# An antibody Fv against a viral KTSC domain protein

The target is a viral protein containing a KTSC domain. Its site combines helical residues (Tyr38, Lys41, Tyr42), strand residues (including Tyr15, Lys22, Arg28, Leu31, Asn66 and Arg69) and loop residues (including Trp43, Val63, Asp64 and Tyr82).

Target sequence: MNKQEILNEFRKKQYFAFSFQKADGSVRYALGTNDNEYISKYWNPSKEGGYEEPEDVVRYFDVDANAWRSFRVDRFISMEPY

Starting antibody: VH: QVQLQQSGADLVRPGASVKLSCTASGFDLTDPNMHWVKQRPEQGLEWIGRIIVLIDLVKYAPKFQDKATLTADTSSNTAYLQLSSLTSEDTAVYYCGRNGQQSSWGQGTTLTVSS VL: DIVMTQSQKLMSTSVGDRVSITCKASQIVDDDLAWYQQKPGQSPKPLIYLATNRHTGVPDRFTGSGSGTDFTLTINNVQSDDLADYFCLQNYDTPLTFGAGTKLELK

Co-folded model of the target and the binder:
């Protein structure tokens, strides 16, 4: 899947599960959110900086880490049930 | 203002079950994930699992998959840890807590499993 | 499981010293690393979140640094009130895992 297709899948629900391959070859099963009320408890936009996200990376808010995380588009595996 | 008040110390027999409680004040349980942690002097701190109360989604450490059950009651703003088939290995202090920027921990509940 | 290693189990120091406590992850955890302080009979007190951010009310003498796999908690100008156990927690991947702790004591 390309980046836009992945982002479209993430936007279908407020909470979404997926898998991707980490740099060490292991698979991570992640749970993300688009819930701005939830995200605001853990993240202050004024601390973000303001640079643009690379085209080969997807950024998401991870609910297990309570932090923004990213993964490479070419290492995305699939959407997952949760 | 923000507090997690845990249930009091408990003494139970092997083979029984127990349900430990963790009541939040100053925030709503639906906002953060609630985590549970076991502490023994020689084994250190062990993560039991977490519940995302808003969507009732639980994840357990594999070691606790068949031991622990995490639930919550939003009407009483209380999270629960149920432990089944108790053995002496379950004797520990149990904490509920939030991690991250909003990190806070309850005072702990001492569970003693003894004949 | 990601193993969190604190190689120093016990560190002896004096009031006014600078102490560095290390934590090493067996896998990359980015900056999803927290530091906690615990005194006997008390619950863990949060010190640092996301590797470098001090929690509200934590004195400036506590500093977190590192990313990826190697992390350090530095205590400048150690006070007698800082004598406690210190442990790291990775929030990157489940199961969440803790370091075994480093006890800080006075010489």
């Amino acid at each position: 899947m390309n980046k836009q297709e992945i982002l479209n899948e993430f936007r279908k629900k407020q909470y979404f599960a997926f898998s991707f391959q980490k740099a060490d070859g292991s698979v991570r099963y992640a749970l993300g959110t688009n819930d701005n009320e939830y995200i605001s408890k853990y993240w202050n936009p004024s601390k973000e900086g303001g640079y643009e996200e690379p085209e080969d990376v997807v950024r998401y808010f991870d609910v297990d880490a309570n932090a923004w995380r990213s993964f490479r588009v070419d290492r995305f595996i699939s959407m997952e049930p949760y | 203002q923000v507090q997690l008040q845990q249930s009091g110390a408990d003494l139970v027999r092997p083979g029984a079950s127990v349900k430990l409680s963790c009541t939040a004040s100053g925030f709503d349980l639906t906002d953060p994930n609630m985590h549970w942690v076991k502490q023994r002097p020689e084994q250190g701190l062990e993560w039991i699992g977490r519940i995302i109360v808003l969507i009732d989604l639980v994840k357990y450490a594999p070691k606790f998959q068949d031991k622990a059950t995490l639930t919550a009651d939003t009407s009483s703003n209380t999270a629960y840890l149920q432990l089944s088939s108790l053995t002496s290995e379950d004797t520990a202090v149990y904490y509920c807590g939030r991690n991250g920027q909003q990190s806070s921990w309850g005072q702990g509940t001492t569970l003693t499993v003894s004949s | 499981d990601i193993v969190m290693t604190q190689s120093q189990k016990l560190m002896s120091t004096s009031v006014g010293d600078r102490v560095s406590i290390t934590c090493k992850a067996s896998q990359i955890v980015d900056d999803d690393l927290a530091w906690y302080q615990q005194k006997p009979g008390q619950s863990p007190k949060p010190l640092i979140y996301l590797a470098t951010n001090r929690h509200t009310g934590v004195p400036d003498r506590f500093t977190g640094s590192g990313s990826g796999t190697d992390f350090t908690l530095t205590i400048n100008n150690v006070q007698s009130d800082d004598l406690a156990d210190y442990f790291c927690l990775q929030n990157y991947d489940t199961p969440l895992t803790f370091g075994a702790g480093t006890k800080l004591e006075l010489k």

All structures and outcomes here are computed, and none comes from an experiment. H: and L: mark the antibody's heavy and light chains, numbered sequentially, and residues without a prefix belong to the target. Each step alters the template, meaning the best design so far.

## The helix and the basic strand residues

Step 1. H:Gln102 hydrogen-bonds to the Lys41 backbone and rests against Tyr42, while L:Asp93 forms salt bridges with Lys22 and Arg28. What does H:p.Gln102Val + L:p.Asp93Gln do?

Prediction: The design ranks lower, and no reliable pose emerges. Valine has no side-chain hydrogen-bonding group and glutamine has no charge, so either replacement could be responsible.

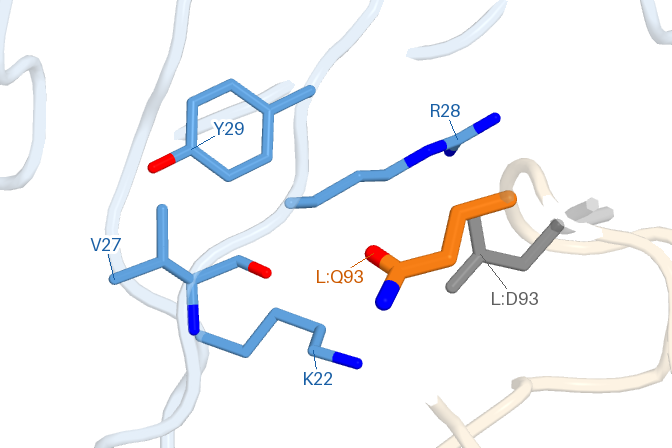
L:p.Asp93Gln near Lys22 and Arg28, with the old side chain gray, the new one orange and target residues blue. These views use one predicted model apiece and draw its polar contacts as dashes; the description keeps to bonds found in a majority of the models.

Step 2. H:Asp31, in CDR-H1, lies against Lys41 and pairs with its charge. How does H:p.Asp31Thr fare?

Prediction: Predicted affinity rises, and this becomes the template. Threonine touches both Tyr38 and Lys41, and H:Leu57 gains contact with Leu31. An exposed salt bridge is often worth little, so the added packing may outweigh its loss.

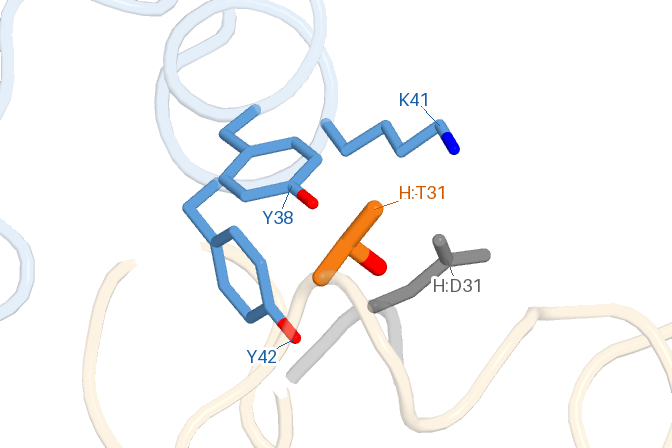
H:p.Asp31Thr with Tyr38, Lys41 and Tyr42.

## CDR-H2 and the hydrophobic patch

Step 3. H:Ile55 nestles against Tyr15 and Tyr82. What follows from H:p.Ile55Tyr?

Prediction: The modelled interaction gets much weaker. The complex cannot be placed with confidence, but a plausible explanation is that a long, rigid ring does not fit between these neighbours.

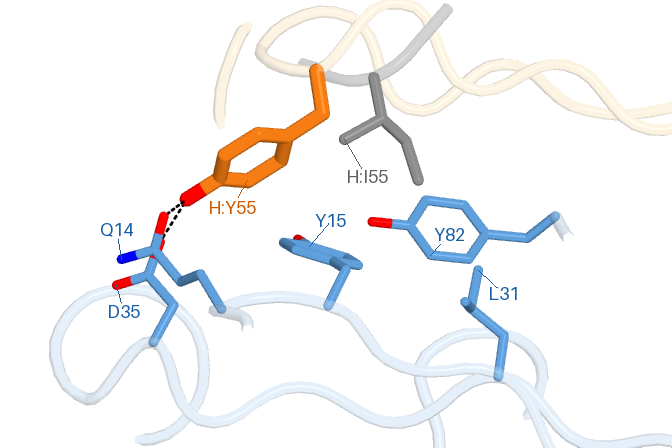
H:p.Ile55Tyr with Tyr15, Leu31 and Tyr82.

Step 4. Nearby, H:Leu57 touches Leu31 and Tyr82. Where does H:p.Leu57Phe rank?

Prediction: It ranks far lower. Phenylalanine keeps the Leu31 contact but loses Tyr82. Both side chains are hydrophobic, which suggests that shape matters here.

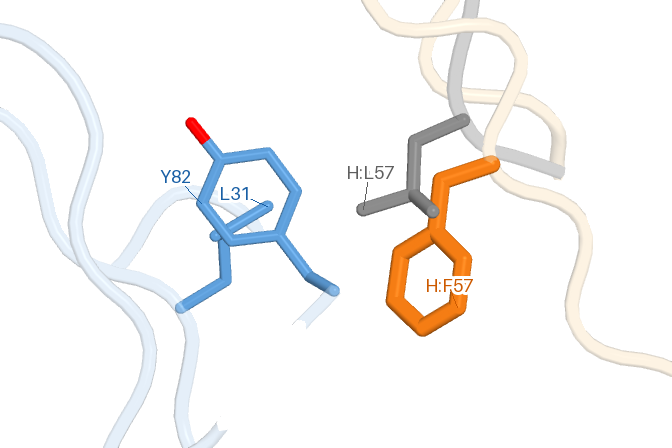
H:p.Leu57Phe with Leu31 and Tyr82.

## Around CDR-H1

Step 5. Neither H:His35 in CDR-H1 nor the framework residue L:Tyr49 holds a steady target contact. What is the effect of H:p.His35Tyr + L:p.Tyr49Met?

Prediction: The pair is far inferior by the score and yields no dependable pose. Target contacts do not explain this. Either replacement might disturb the packing that supports the binding loops.

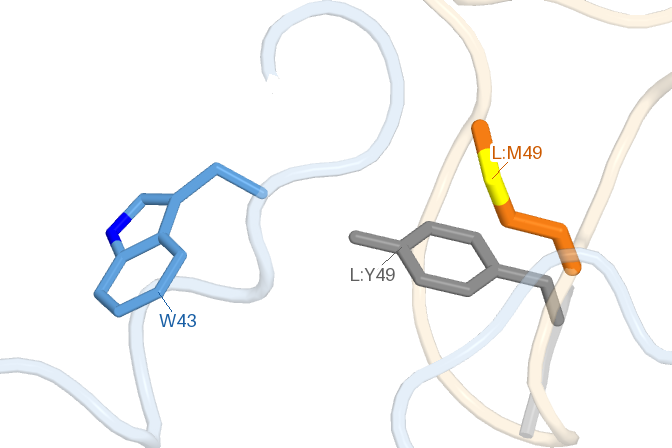
L:p.Tyr49Met near Trp43.

Step 6. H:Asn33 hydrogen-bonds to the Val63 backbone. What happens with H:p.Asn33Tyr?

Prediction: Predicted affinity falls. Tyrosine leans on Val63 and Asn66 and hydrogen-bonds to the latter, but the backbone bond goes, as does the bond from H:Asn99 to Asn66. The ring seems to displace better polar interactions than it supplies.

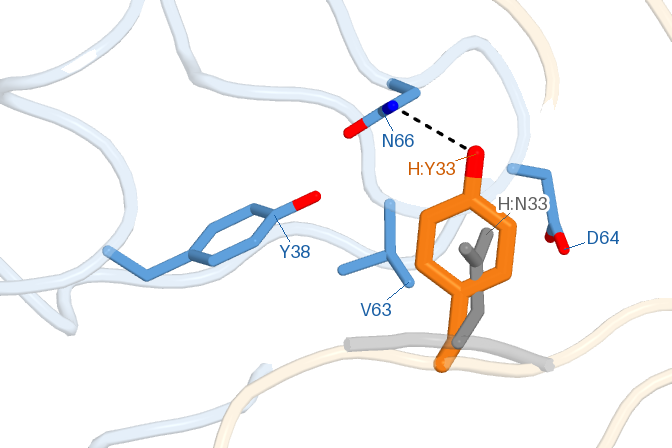
H:p.Asn33Tyr with Tyr38, Val63, Asp64 and Asn66.

Step 7. H:Pro32 only grazes Tyr42, and H:Gly100 in CDR-H3 has no persistent contact. How does H:p.Pro32Ile + H:p.Gly100Ser compare?

Prediction: It ranks far below the template, with no trustworthy pose. Proline restricts the backbone and glycine permits unusual turns, so either loop may have lost its shape.

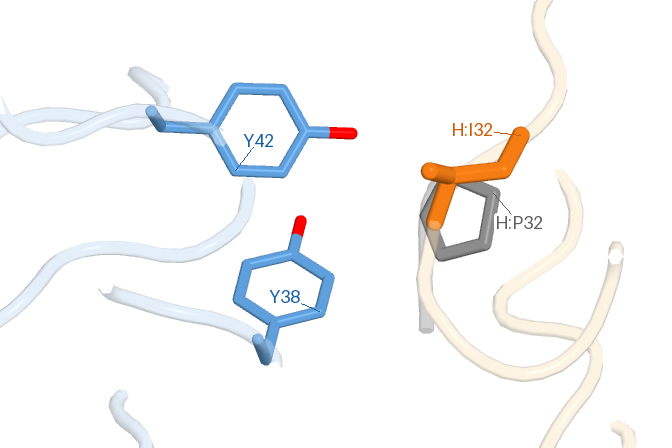
H:p.Pro32Ile with Tyr38 and Tyr42.

Step 8. With H:Pro32 still just brushing Tyr42, what does H:p.Pro32Phe do alone?

Prediction: The modelled interaction weakens. Phenylalanine reaches Lys41, and H:Asn33 gains packing and a hydrogen bond with Tyr38, but H:Asn99 loses its bond to the Asp64 backbone. The loops may be settling into a less favorable arrangement.

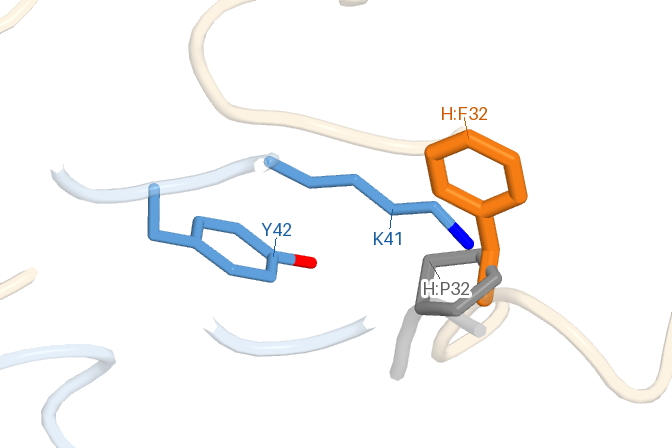
H:p.Pro32Phe with Lys41 and Tyr42.

## Across the heavy-chain loops

Step 9. H:Ile55 sits against Tyr15 and Tyr82. What comes of the isomeric replacement H:p.Ile55Leu?

Prediction: The design ranks higher and becomes the template. Leucine keeps both tyrosines and adds Leu31, which H:Leu57 gives up. Branching farther from the backbone probably fits this patch better without the bulk of a ring.

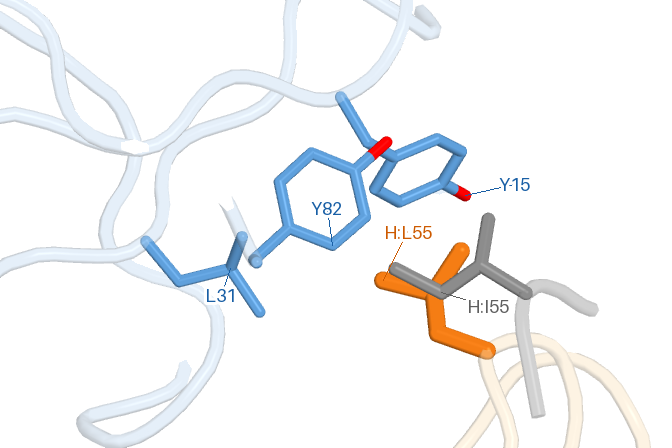
H:p.Ile55Leu with Tyr15, Leu31 and Tyr82.

Step 10. In this template H:Gly100 lightly touches Ala65 and Asn66. How does H:p.Gly100Arg fare?

Prediction: Predicted affinity falls sharply. Arginine bonds to the Asp64 backbone and lies on Ala65, but brings its positive charge close to Arg69. Contacts from H:Pro32 to Tyr42, H:Asn33 to Asn66 and H:Leu55 to Leu31 disappear. Repulsion may add to the cost of putting a side chain where glycine sat.

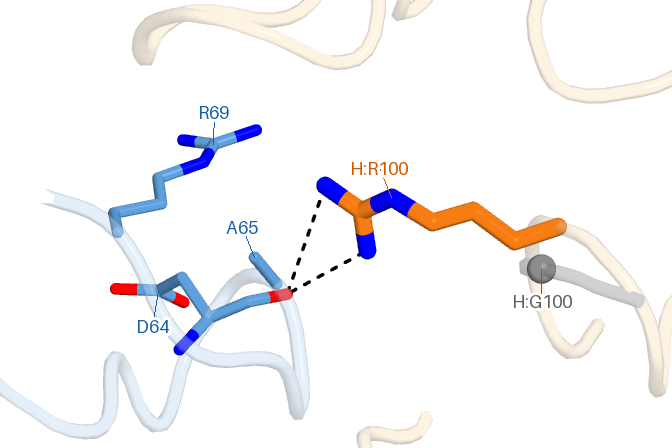
H:p.Gly100Arg with Asp64, Ala65 and Arg69, the old binder laid onto the new pose.

Step 11. H:Pro32 now rests on Tyr42. What is the result of H:p.Pro32Met?

Prediction: The variant is inferior by the score. Methionine only skims Tyr38 and Tyr42. Although neighbouring residues gain contacts, H:Asn33 loses its bond to Asn66, H:Leu55 leaves Leu31 and L:Leu50 leaves Trp43. As with phenylalanine, the loop may miss proline's rigidity.

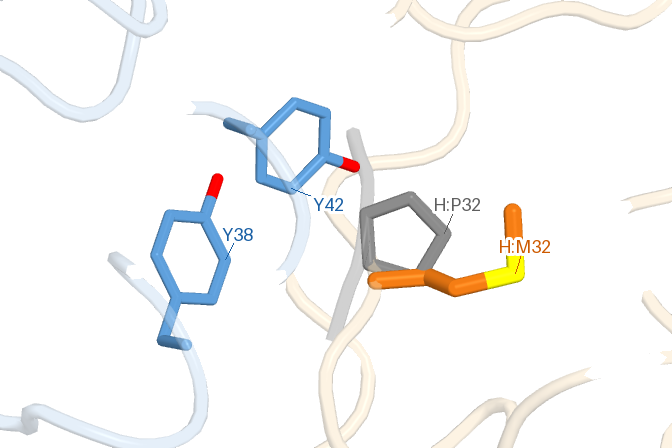
H:p.Pro32Met with Tyr38 and Tyr42.

Step 12. H:Arg50, in CDR-H2, forms a salt bridge with Asp64. What does H:p.Arg50Gly do?

Prediction: The design ranks much lower and has no confident placement. Glycine removes both charge and bulk, so this step cannot tell which matters more.

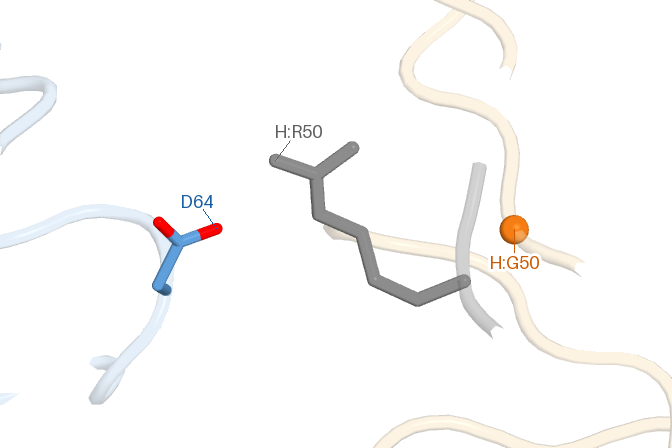
H:p.Arg50Gly near Asp64.

Step 13. H:Leu54 contacts Tyr15, and H:Gln102 lies against Lys41 and Tyr42. Where does H:p.Leu54Gln + H:p.Gln102Asn rank?

Prediction: It is about level with the template, which stays. H:Gln54 keeps Tyr15 and hydrogen-bonds to Gln14, while the shorter H:Asn102 retains only Tyr42. H:Ile52 gains Tyr15 and Leu31, but H:Asn33 and H:Asn99 lose their bonds to Asn66. The gains and losses may cancel.

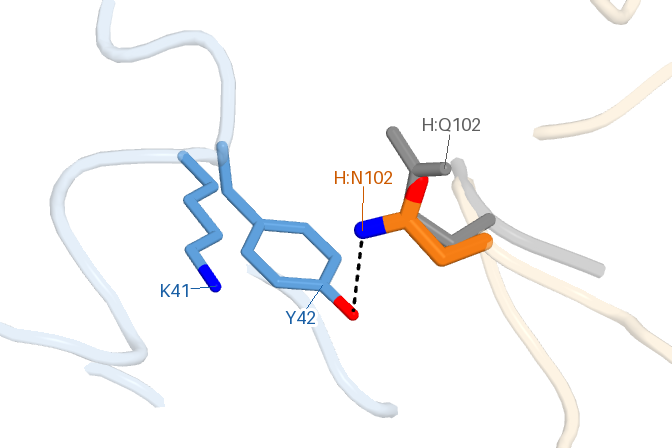
H:p.Gln102Asn with Lys41 and Tyr42.

## The light-chain framework beside Trp43

Step 14. L:Tyr49 makes glancing contact with Trp43. What follows from L:p.Tyr49Leu?

Prediction: The modelled interaction gets weaker. Leucine has no stable target contact, H:Gln101 loses Trp43 and its bond to the Asn44 backbone, and H:Pro32 leaves Tyr42, though H:Arg98 gains a bond there. The tyrosine may act mainly by bracing CDR-H3.

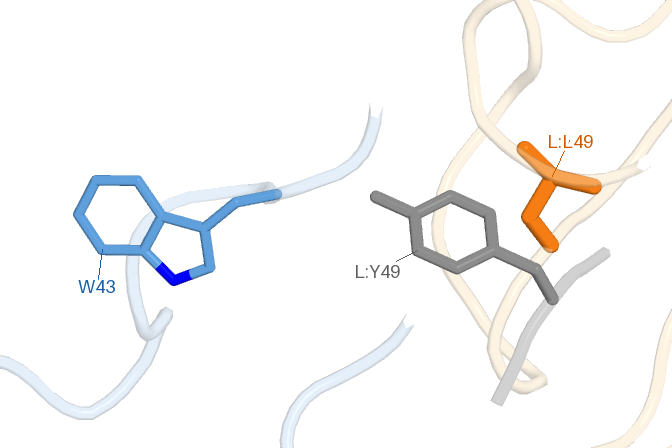
L:p.Tyr49Leu near Trp43.

## CDR-H2 and its neighbours

Step 15. H:Leu57 rests against Tyr82. How does H:p.Leu57Ala compare?

Prediction: Predicted affinity falls. Alanine makes no lasting contact, presumably because it is too short. Together with the phenylalanine result, this points to a need for a medium-sized side chain that reaches Tyr82.

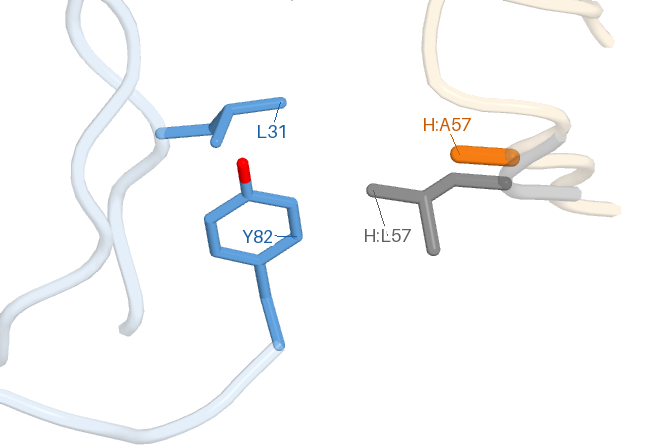
H:p.Leu57Ala with Leu31 and Tyr82.

Step 16. H:Arg50 pairs with Asp64. What happens with H:p.Arg50Leu?

Prediction: The design is far inferior by the score, and its pose is unresolved. Leucine supplies bulk that glycine lacks, yet also ranks far lower, suggesting that arginine's charge and reach are what count.

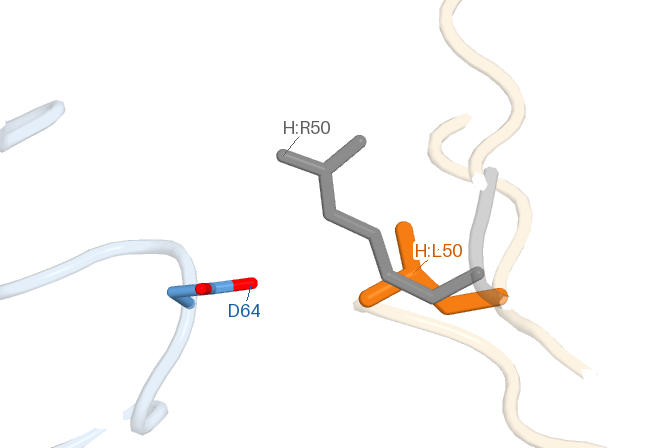
H:p.Arg50Leu near Asp64.

Step 17. H:Leu54 lies on Tyr15, while H:Asp56 has no steady partner on the target. What does H:p.Leu54Gln + H:p.Asp56Asn do?

Prediction: The modelled interaction gets stronger, and the pair enters the template. H:Gln54 keeps Tyr15 and H:Asn56 still has no regular contact. H:Ile52 gains Leu31, while H:Pro32 loses Tyr42 and H:Asn33 its bond to Asn66. These contacts do not clearly explain the gain. Removing a negative charge in the vicinity of Asp35 might help, but neither replacement is tested alone.

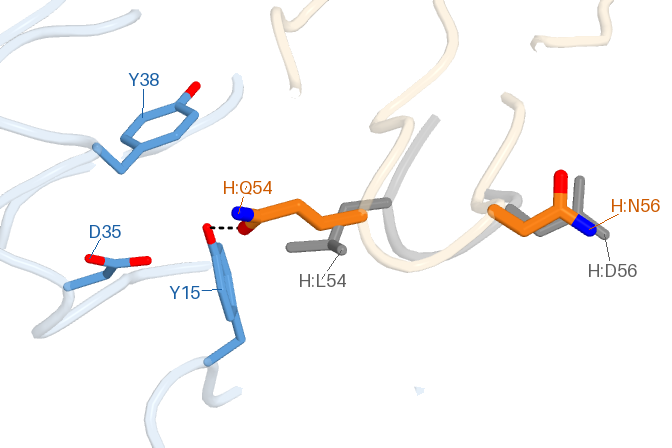
H:p.Leu54Gln + H:p.Asp56Asn with Tyr15, Asp35 and Tyr38.

Step 18. H:Leu57 contacts Tyr82. H:Asn99 sits against Asn66 and hydrogen-bonds to it and to the Asp64 backbone. How does H:p.Leu57Asn + H:p.Asn99Tyr fare?

Prediction: It ranks far lower. H:Asn57 barely reaches Leu31 and Tyr82, and H:Tyr99 only brushes Tyr42 and Asn66. A new salt bridge from H:Lys59 to Asp64 does not compensate. Lost hydrophobic packing and lost hydrogen bonds could both contribute.

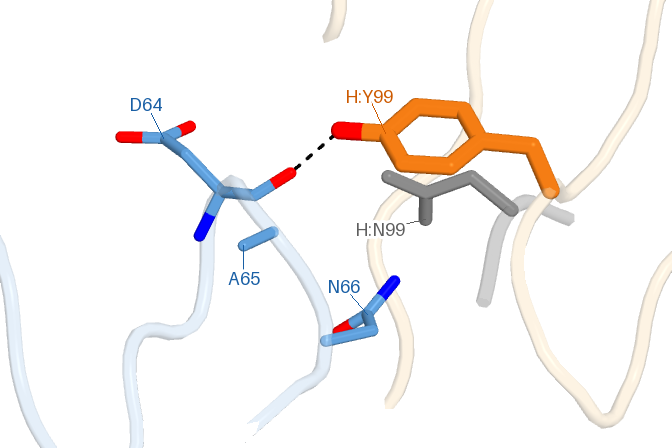
H:p.Asn99Tyr with Asp64, Ala65 and Asn66.

## What the target wants

The best design comes from step 17 and carries H:p.Asp31Thr + H:p.Leu54Gln + H:p.Ile55Leu + H:p.Asp56Asn. It ranks far higher than the starting antibody, and its interface is predicted with moderate confidence.

Final antibody: VH: QVQLQQSGADLVRPGASVKLSCTASGFDLTTPNMHWVKQRPEQGLEWIGRIIVQLNLVKYAPKFQDKATLTADTSSNTAYLQLSSLTSEDTAVYYCGRNGQQSSWGQGTTLTVSS VL: DIVMTQSQKLMSTSVGDRVSITCKASQIVDDDLAWYQQKPGQSPKPLIYLATNRHTGVPDRFTGSGSGTDFTLTINNVQSDDLADYFCLQNYDTPLTFGAGTKLELK

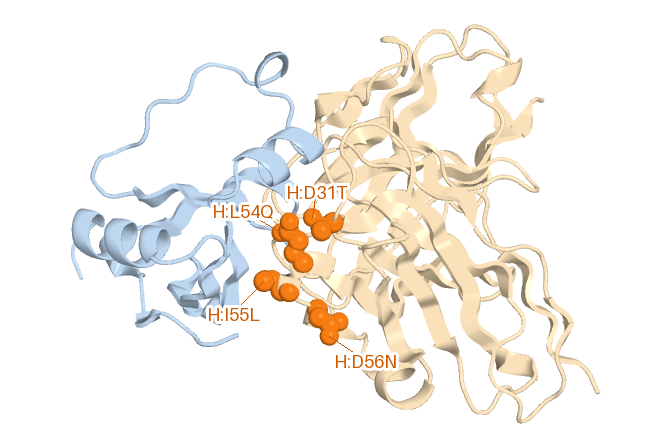
The whole final complex, with the target pale blue, the binder pale orange and side chains that differ from the start as orange spheres.

The predictions favor medium-sized aliphatic side chains on the patch formed by Tyr15, Leu31 and Tyr82: leucine at H:55 and H:57, with H:Ile52 alongside. At its edge, they favor neutral amides at H:54 and H:56 as a pair. Beside the helix, threonine is preferred to aspartate at H:31.

Around Asp64 and Asn66, they favor the positive charge of H:Arg50 and small hydrogen-bonding amides at H:33 and H:99, although H:99 is only changed in combination. The light chain meets the target's basic residues with acids, L:Asp32 at Arg69 and L:Asp93 at Lys22 and Arg28, though neither is tested alone.

H:Pro32, H:Gly100 and L:Tyr49 appear worth keeping despite their sparse contacts, probably because they shape or support the loops. The predictions disfavor aromatic rings at H:32, H:33, H:55 and H:57, shortening H:Leu57, leaving Asp64 without its arginine partner, and placing a bulky positive side chain near Arg69.